Side-chain swaps in a nanobody against thioredoxin

The target is thioredoxin from Betaproteobacteria.

Target sequence: MDSPPLHLICLCAAWCGTCRDYAAVMDALRAEFPALRFSWVDVEDQADLVDPVDINDFPTLLITRDGQPVFFGILRPQADALRRLIQSQLADMPAPLTDADAVGLAQRLRDLL

Starting nanobody: QVQLQESGGGLVQPGGSLRLSCAASGSVTSIKYMGWYRQAPGKQREPVAISTSGGSANYAEPVKGRFTISRDNAQNKVYLQMNSLKPEDTAVYYCWLRQYRSSRSSWGQGTQVTVSS

In silico complex, binder last:
Amino acid sequence: MDSPPLHLICLCAAWCGTCRDYAAVMDALRAEFPALRFSWVDVEDQADLVDPVDINDFPTLLITRDGQPVFFGILRPQADALRRLIQSQLADMPAPLTDADAVGLAQRLRDLL
Amino acid sequence: QVQLQESGGGLVQPGGSLRLSCAASGSVTSIKYMGWYRQAPGKQREPVAISTSGGSANYAEPVKGRFTISRDNAQNKVYLQMNSLKPEDTAVYYCWLRQYRSSRSSWGQGTQVTVSS
């Protein structure tokens, strides 16, 4: 069974207005990168899984490859910025992050997503 | 049980200012998000401004640039400075919080803000 090369997980909350802009960006890129998984995680609905990590800026993007985090940070809701990030992750195949927050979050979300 | 007590609502003319305050008491251990929602008559409750434990603020688009949230983590208080008020800001303003690893939010009783000539 082949996993998708990347899974893009947008962490957001219903009370954050900019998350709607990021959803539009993800929708635009789904057609461009049909092999990638895209998921939306609401930090209030999934507080038990997300809360060990302090998410202070929304939206926050977690990218995993084979369930391992390869990016964890803030990205502006612009298609060009996200496209370049995706292309870089696909081309360079960077080593997984060792940051404990990113690793723990990726692991806790694995069974949900 | 967490209790939230709002204060600072009232009647103000368009262009005026109000400052809302909210204090959390009771079973408060560690607040992750704290802030304000509002509900106008006949409308759904909507977020206004939310402060994170790290000091970031998230604002609803209609209030950006006019409202400022601030948070006193030591006293479990949150404030909303509302400037350049408009009639469409008329609503009951509710203090809100969620604690770490809690699936439940806590709500205040609300304080009325009325912006009218």
């Amino acid at each position: 069974m082949d996993s998708p090369p990347l899974h893009l997980i947008c962490l957001c909350a219903a009370w954050c207005g900019t998350c709607r802009d990021y959803a539009a960006v993800m929708d635009a890129l789904r057609a461009e990168f049909p092999a990638l998984r895209f998921s939306w995680v609401d930090v209030e609905d999934q507080a038990d899984l997300v809360d060990p990590v302090d998410i202070n800026d929304f939206p926050t993007l977690l990218i995993t490859r084979d369930g391992q985090p390869v990016f964890f940070g803030i990205l502006r809701p612009q298609a060009d910025a996200l496209r370049r990030l995706i292309q870089s992750q696909l081309a360079d195949m960077p080593a997984p992050l060792t940051d404990a927050d990113a690793v723990g979050l990726a692991q806790r979300l694995r069974d949900l997503l | 049980q967490v209790q939230l007590q709002e204060s600072g609502g009232g009647l103000v003319q368009p262009g005026g200012s109000l400052r809302l305050s909210c204090a959390a008491s009771g079973s408060v251990t560690s607040i992750k998000y704290m802030g304000w929602y509002r509900q106008a008559p006949g409308k759904q409750r909507e977020p206004v401004a939310i402060s994170t434990s790290g000091g970031s603020a998230n604002y609803a688009e209609p209030v950006k640039g006019r409202f400022t949230i601030s948070r006193d983590n030591a006293q479990n208080k949150v404030y909303l400075q509302m400037n350049s008020l408009k009639p469409e800001d008329t609503a009951v303003y509710y203090c809100w919080l969620r604690q770490y690893r809690s699936s439940r939010s806590s709500w205040g009783q609300g304080t009325q803000v009325t912006v009218s000539s």

Everything said here about structures and binding comes from computed predictions, not measurements.

We begin with I50->Y/S53->H in the nanobody's CDR2, numbering sequentially along each chain. I50 rests against target W15, while S53 only grazes target D54 and N56. The pair is expected to hurt badly, and no reliable binding pose emerges. Tyrosine may be too bulky beside W15, though either swap could be responsible. The starting design remains the current lead.

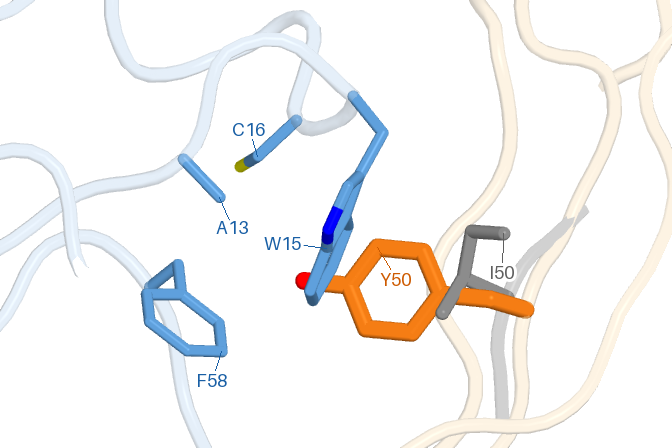
I50->Y laid onto the earlier pose, with the old side chain gray, the new one orange and target A13, W15, C16 and F58 blue. These views use one predicted model apiece and draw its polar contacts as dashes; the text goes by what most predictions agree on, which may be fewer bonds.

Next comes I50->V/S102->K, which shortens the same neighbor of target W15 and replaces a CDR3 serine at the fringe of target A47 and D51. Predicted binding is essentially unchanged, so neither swap is kept. Valine still reaches W15 and lysine stays peripheral, which probably explains the tolerance.

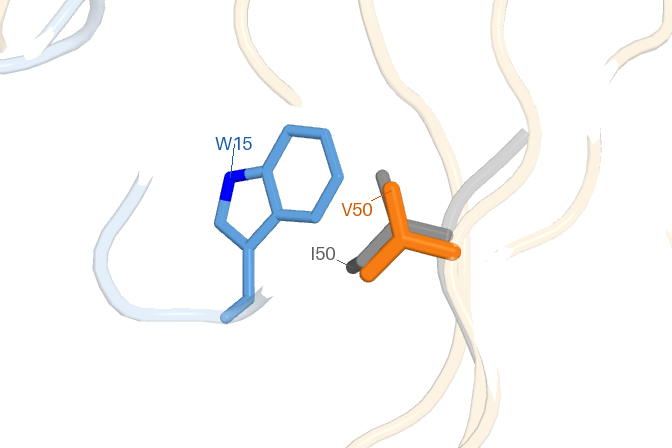
I50->V beside target W15.

Y33->P alters a CDR1 residue that lies against target W15, V43, E44 and F58 and hydrogen bonds to the backbone of target I55. This is expected to hurt severely. The nanobody can no longer be placed with confidence, plausibly because proline removes the aromatic surface and constrains the backbone.

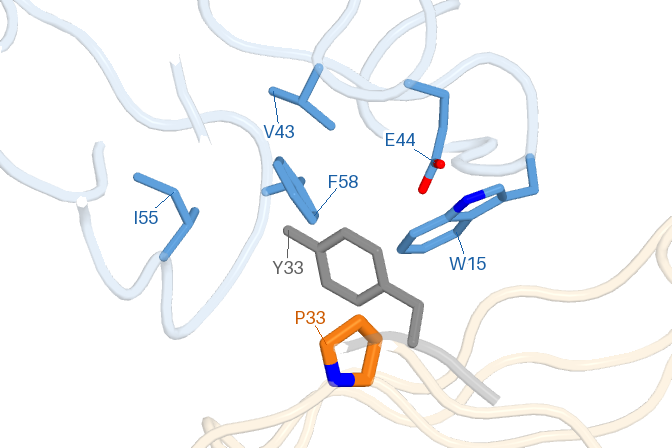
Y33->P among target W15, V43, E44, I55 and F58.

In CDR3, R98->D/Y100->K replaces an arginine that forms salt bridges with target E44 and D51 and a tyrosine that hydrogen bonds to target D54. Together they are expected to hurt a great deal, leaving no dependable pose. An aspartate facing acidic residues would likely be repelled, although its effect is not isolated here.

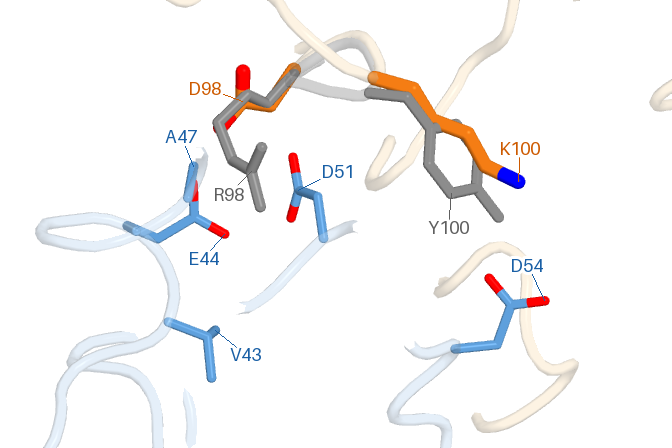
R98->D/Y100->K laid onto the earlier pose, near target E44, D51 and D54.

T52->A/G54->S changes two residues that hydrogen bond to target N56, the glycine through its backbone. The step is expected to make little difference and is not carried forward. A52 still touches N56 and S54 hydrogen bonds to it, perhaps making up for the lost threonine hydroxyl. Meanwhile, the salt bridge from binder K32 moves from target D51 to D54.

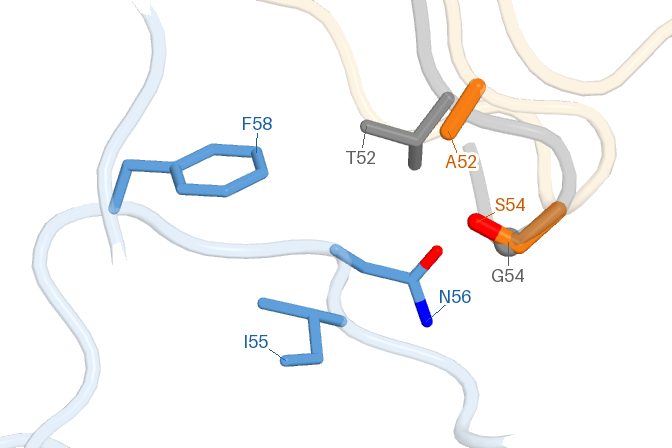
T52->A/G54->S with target I55, N56 and F58.

S102->D returns to the serine that skims target A47 and D51. This swap is expected to help, and it gives us a new current lead. The aspartate itself hardly meets the target, but binder Y100 now leans on target D51 and P52, and binder R101 hydrogen bonds to the backbone of target D48. Binder K32 loses its salt bridge to D51, and Y100 its hydrogen bond to target D54. The benefit may come indirectly, through a resettled CDR3.

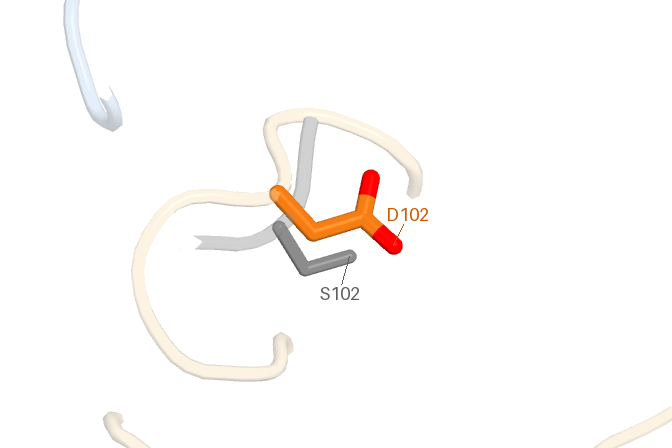
S102->D, with no target residue close enough to be drawn.

With D102 in place, the next step is Y33->F/T52->M. Y33 has its ring against the target's W15 and F58 patch and bonds to the I55 backbone, while T52 bonds to target N56. The combination is expected to hurt greatly, and it yields no trustworthy pose. Both swaps remove a hydroxyl, which may cost this design too much polar anchoring at once.

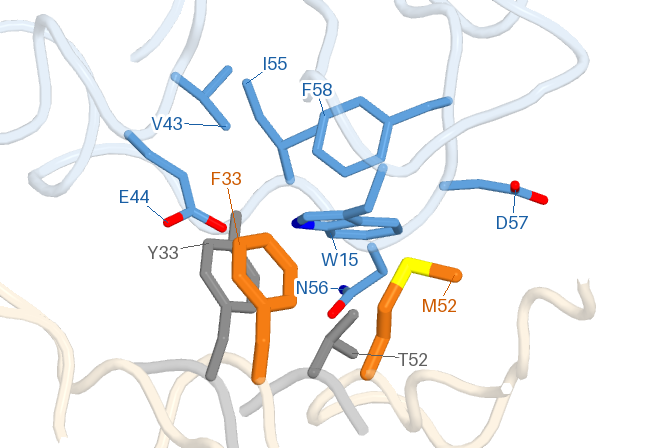
Y33->F/T52->M near target W15, I55, N56 and F58.

I50->Y/R98->L enlarges the residue beside target W15 and replaces the arginine paired with target E44 and D51. It is expected to hurt heavily, with no convincing complex. Crowding at position 50 and lost charge at 98 are both plausible causes.

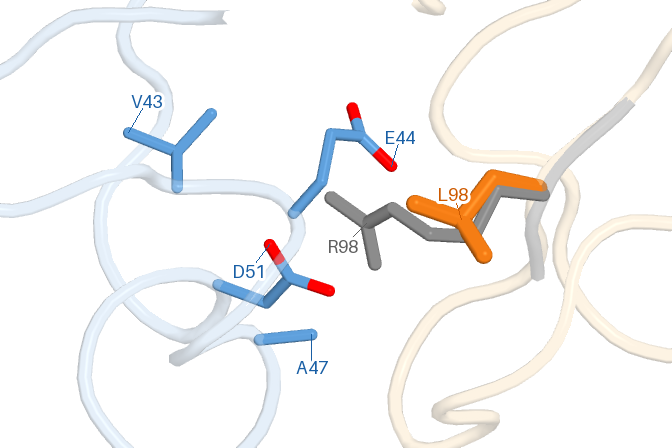
R98->L laid onto the earlier pose, near target V43, E44, A47 and D51.

Y33->F/R98->Q changes the tyrosine bonded to the target's I55 backbone along with that same salt-bridging arginine. Again the swaps are expected to hurt badly. The pose is uncertain, so lost polar contacts are only a likely explanation, and the blame cannot be divided.

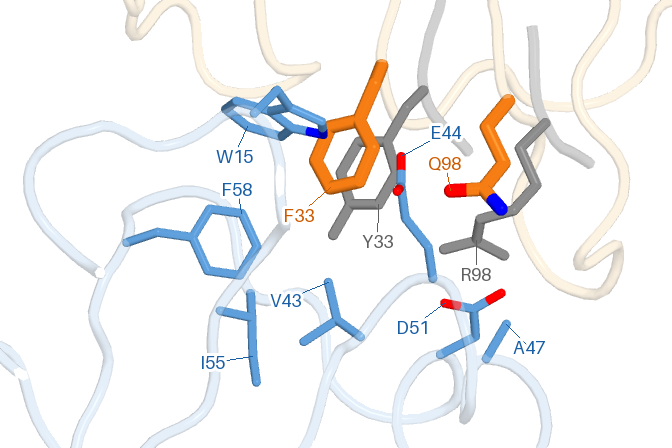
Y33->F/R98->Q with target W15, E44, D51, I55 and F58.

R98->K alone puts a different positive side chain opposite target E44 and D51. Despite the conserved charge, it is expected to hurt severely, and no reliable pose remains. Arginine's longer reach and broad guanidinium group probably let it span both carboxylates in a way lysine cannot.

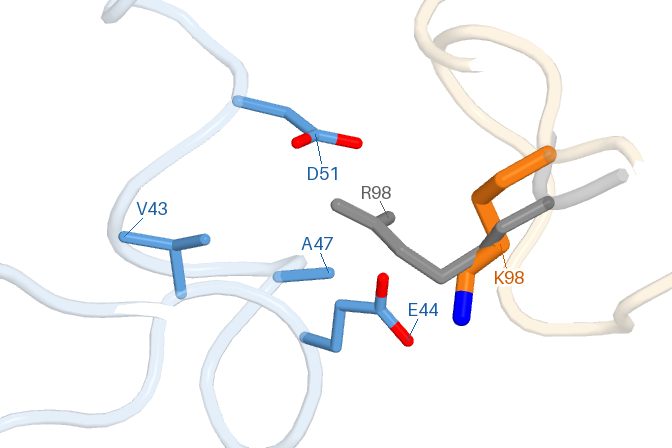
R98->K facing target V43, E44, A47 and D51.

R98->Q, now by itself, replaces the partner of target E44 and D51 with a neutral amide. This too is expected to hurt greatly, with no settled pose. Glutamine is shorter and cannot form salt bridges, which supports the idea that the site needs both arginine's charge and its shape.

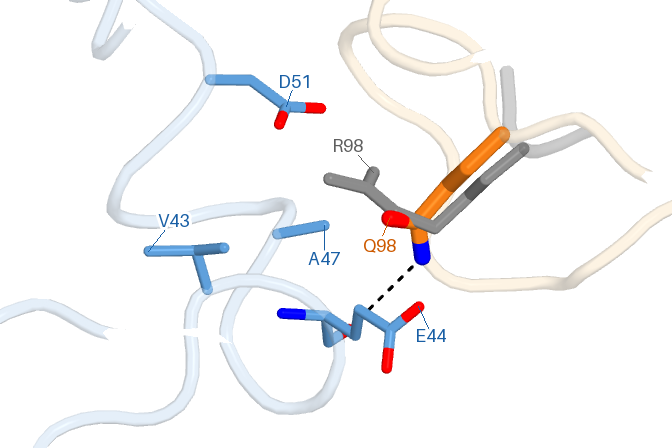
R98->Q facing target V43, E44, A47 and D51.

R101->F/S103->I alters the residues flanking binder D102. R101 contacts target D48, D51 and P52, and S103 hydrogen bonds to the backbone of target E44 and D45. The step is expected to hurt a great deal, and the binder's placement becomes unreliable. Hydrophobic side chains probably suit this acidic stretch poorly, though neither is tested alone.

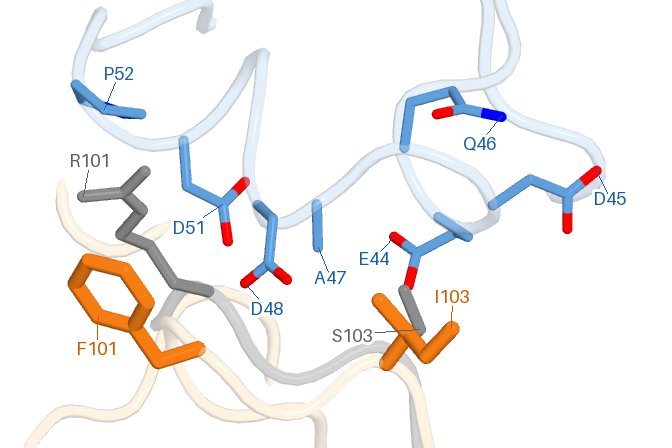
R101->F/S103->I laid onto the earlier pose, along target E44, D45, D48, D51 and P52.

Y33->W enlarges the ring that meets target W15, V43, E44 and F58 and removes the hydroxyl directed at target I55. It is expected to hurt substantially. Tryptophan keeps the ring's neighbors but loses the backbone hydrogen bond, and binder W96 loses touch with E44. Binder K32 trades its packing and backbone bond at target D51 for a salt bridge. The larger ring seems to disturb its surroundings, despite new CDR2 hydrogen bonds to target N56.

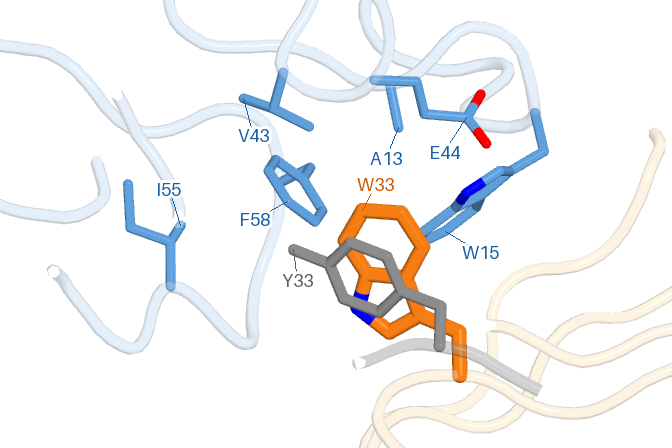
Y33->W among target W15, V43, E44, I55 and F58.

K32->G/T52->S trims two side chains. In the current lead, K32 bonds to the backbone of target D51 and V53 and pairs with target D54, while T52 bonds to target N56. The trimming is expected to hurt badly. The nanobody adopts a different pose, with S52 bonded to target D45 and G32 just brushing it. Losing the lysine's anchoring may be what lets it move.

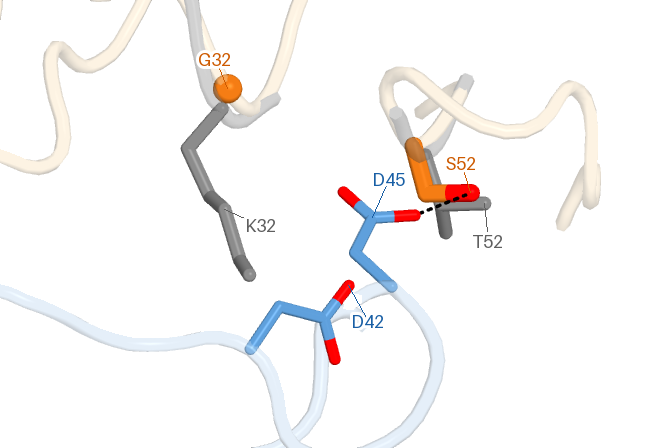
K32->G/T52->S, with the old binder laid onto the new pose near target D42 and D45.

I50->T/S53->T places threonines where isoleucine meets target W15 and where serine now hydrogen bonds to target D54. These swaps are expected to hurt severely, and no credible pose results. Since the similarly sized valine is tolerated at 50, polarity beside W15 is a reasonable suspect, but position 53 may contribute.

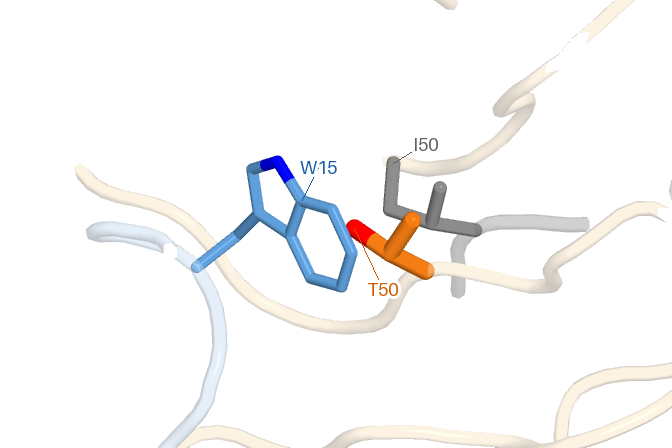
I50->T beside target W15.

K32->R/T52->M revisits the lysine that engages target D51, V53 and D54 and the threonine bonded to target N56. The pair is expected to help, and joins D102 in the current lead. R32 forms salt bridges with both D51 and D54, and hydrogen bonds to N56 and the target's I55 backbone. M52 lies across target W15, N56 and F58. Binder S103 gains a bond to the target's A47 backbone, while binder G54 loses its bond to N56. Broader polar contacts and added hydrophobic burial could both contribute.

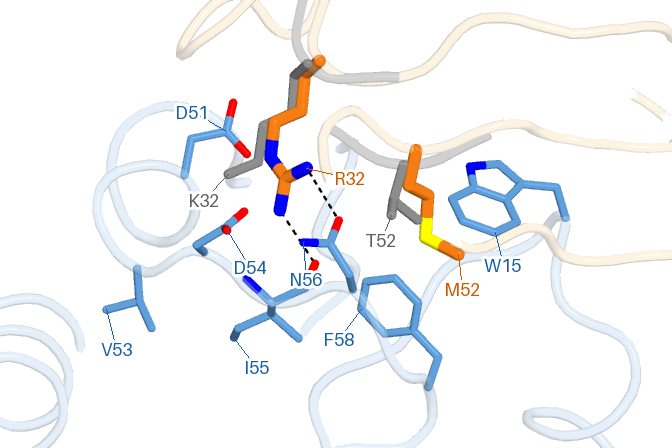
K32->R/T52->M with target W15, D51, D54, I55, N56 and F58.

Y33->F/G54->P follows. Y33 now touches target W15, E44 and F58 and bonds to the I55 backbone, while G54 scarcely reaches target N56. This step is expected to help and becomes the current lead. F33 sits against W15 and F58, P54 makes no persistent target contact, and binder Y100 leaves target P52. F33 and M52 fare poorly together in the earlier background, so context matters. R32 now bonds to I55, perhaps making the tyrosine hydroxyl dispensable, and proline may stiffen CDR2, but the contacts alone do not explain the gain.

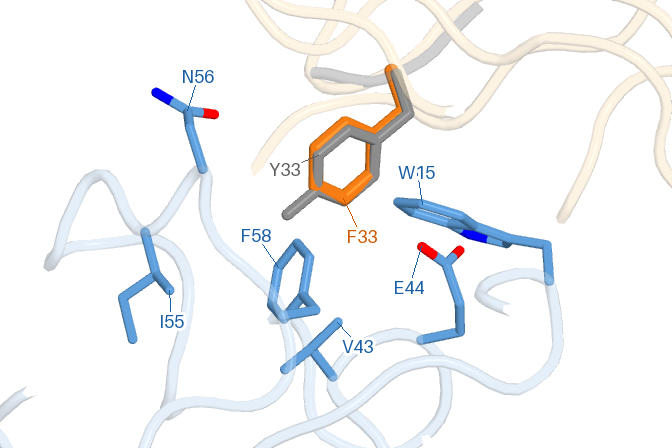
Y33->F among target W15, E44, I55, N56 and F58.

The best design overall carries K32->R/Y33->F/T52->M/G54->P/S102->D. Its interface is modelled with confidence, and it is predicted to bind far better than the start.

Its sequence: QVQLQESGGGLVQPGGSLRLSCAASGSVTSIRFMGWYRQAPGKQREPVAISMSPGSANYAEPVKGRFTISRDNAQNKVYLQMNSLKPEDTAVYYCWLRQYRDSRSSWGQGTQVTVSS

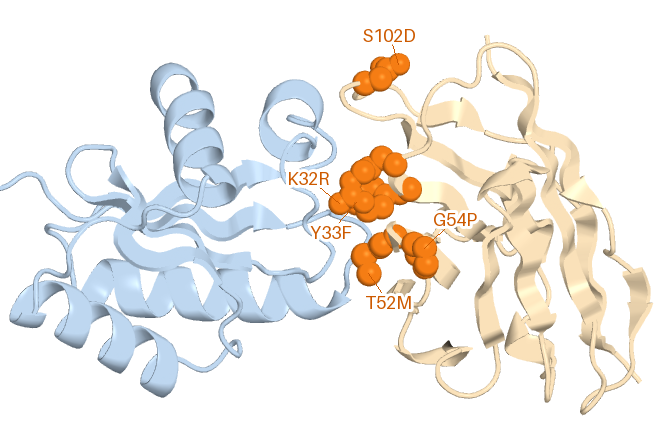
The final complex, with the target pale blue, the binder pale orange and side chains that differ from the start as orange spheres.

For this target, the predictions favor a hydrophobic cover over W15 and F58, next to arginines that engage the acidic E44, D48, D51 and D54. On the binder, the cover calls for a modest aliphatic residue at 50, isoleucine or valine, and a single aromatic ring at 33, with methionine at 52 favored in company with R32. Phenylalanine at 33 is favored only in the design that also has R32 and P54. Binder P47, N58 and W96 complete the surroundings of target W15 but are never varied.

On the polar side, the predictions most clearly favor arginine at binder position 98, supported by R32, R101 and the small hydrogen-bonding S103. Aspartate is welcome at 102, just outside the contact surface. They argue against replacing R98, even with lysine, and against proline or tryptophan at 33. Less directly, from paired swaps, they also disfavor bulky or polar residues at 50, glycine at 32, and hydrophobic residues at 101 and 103.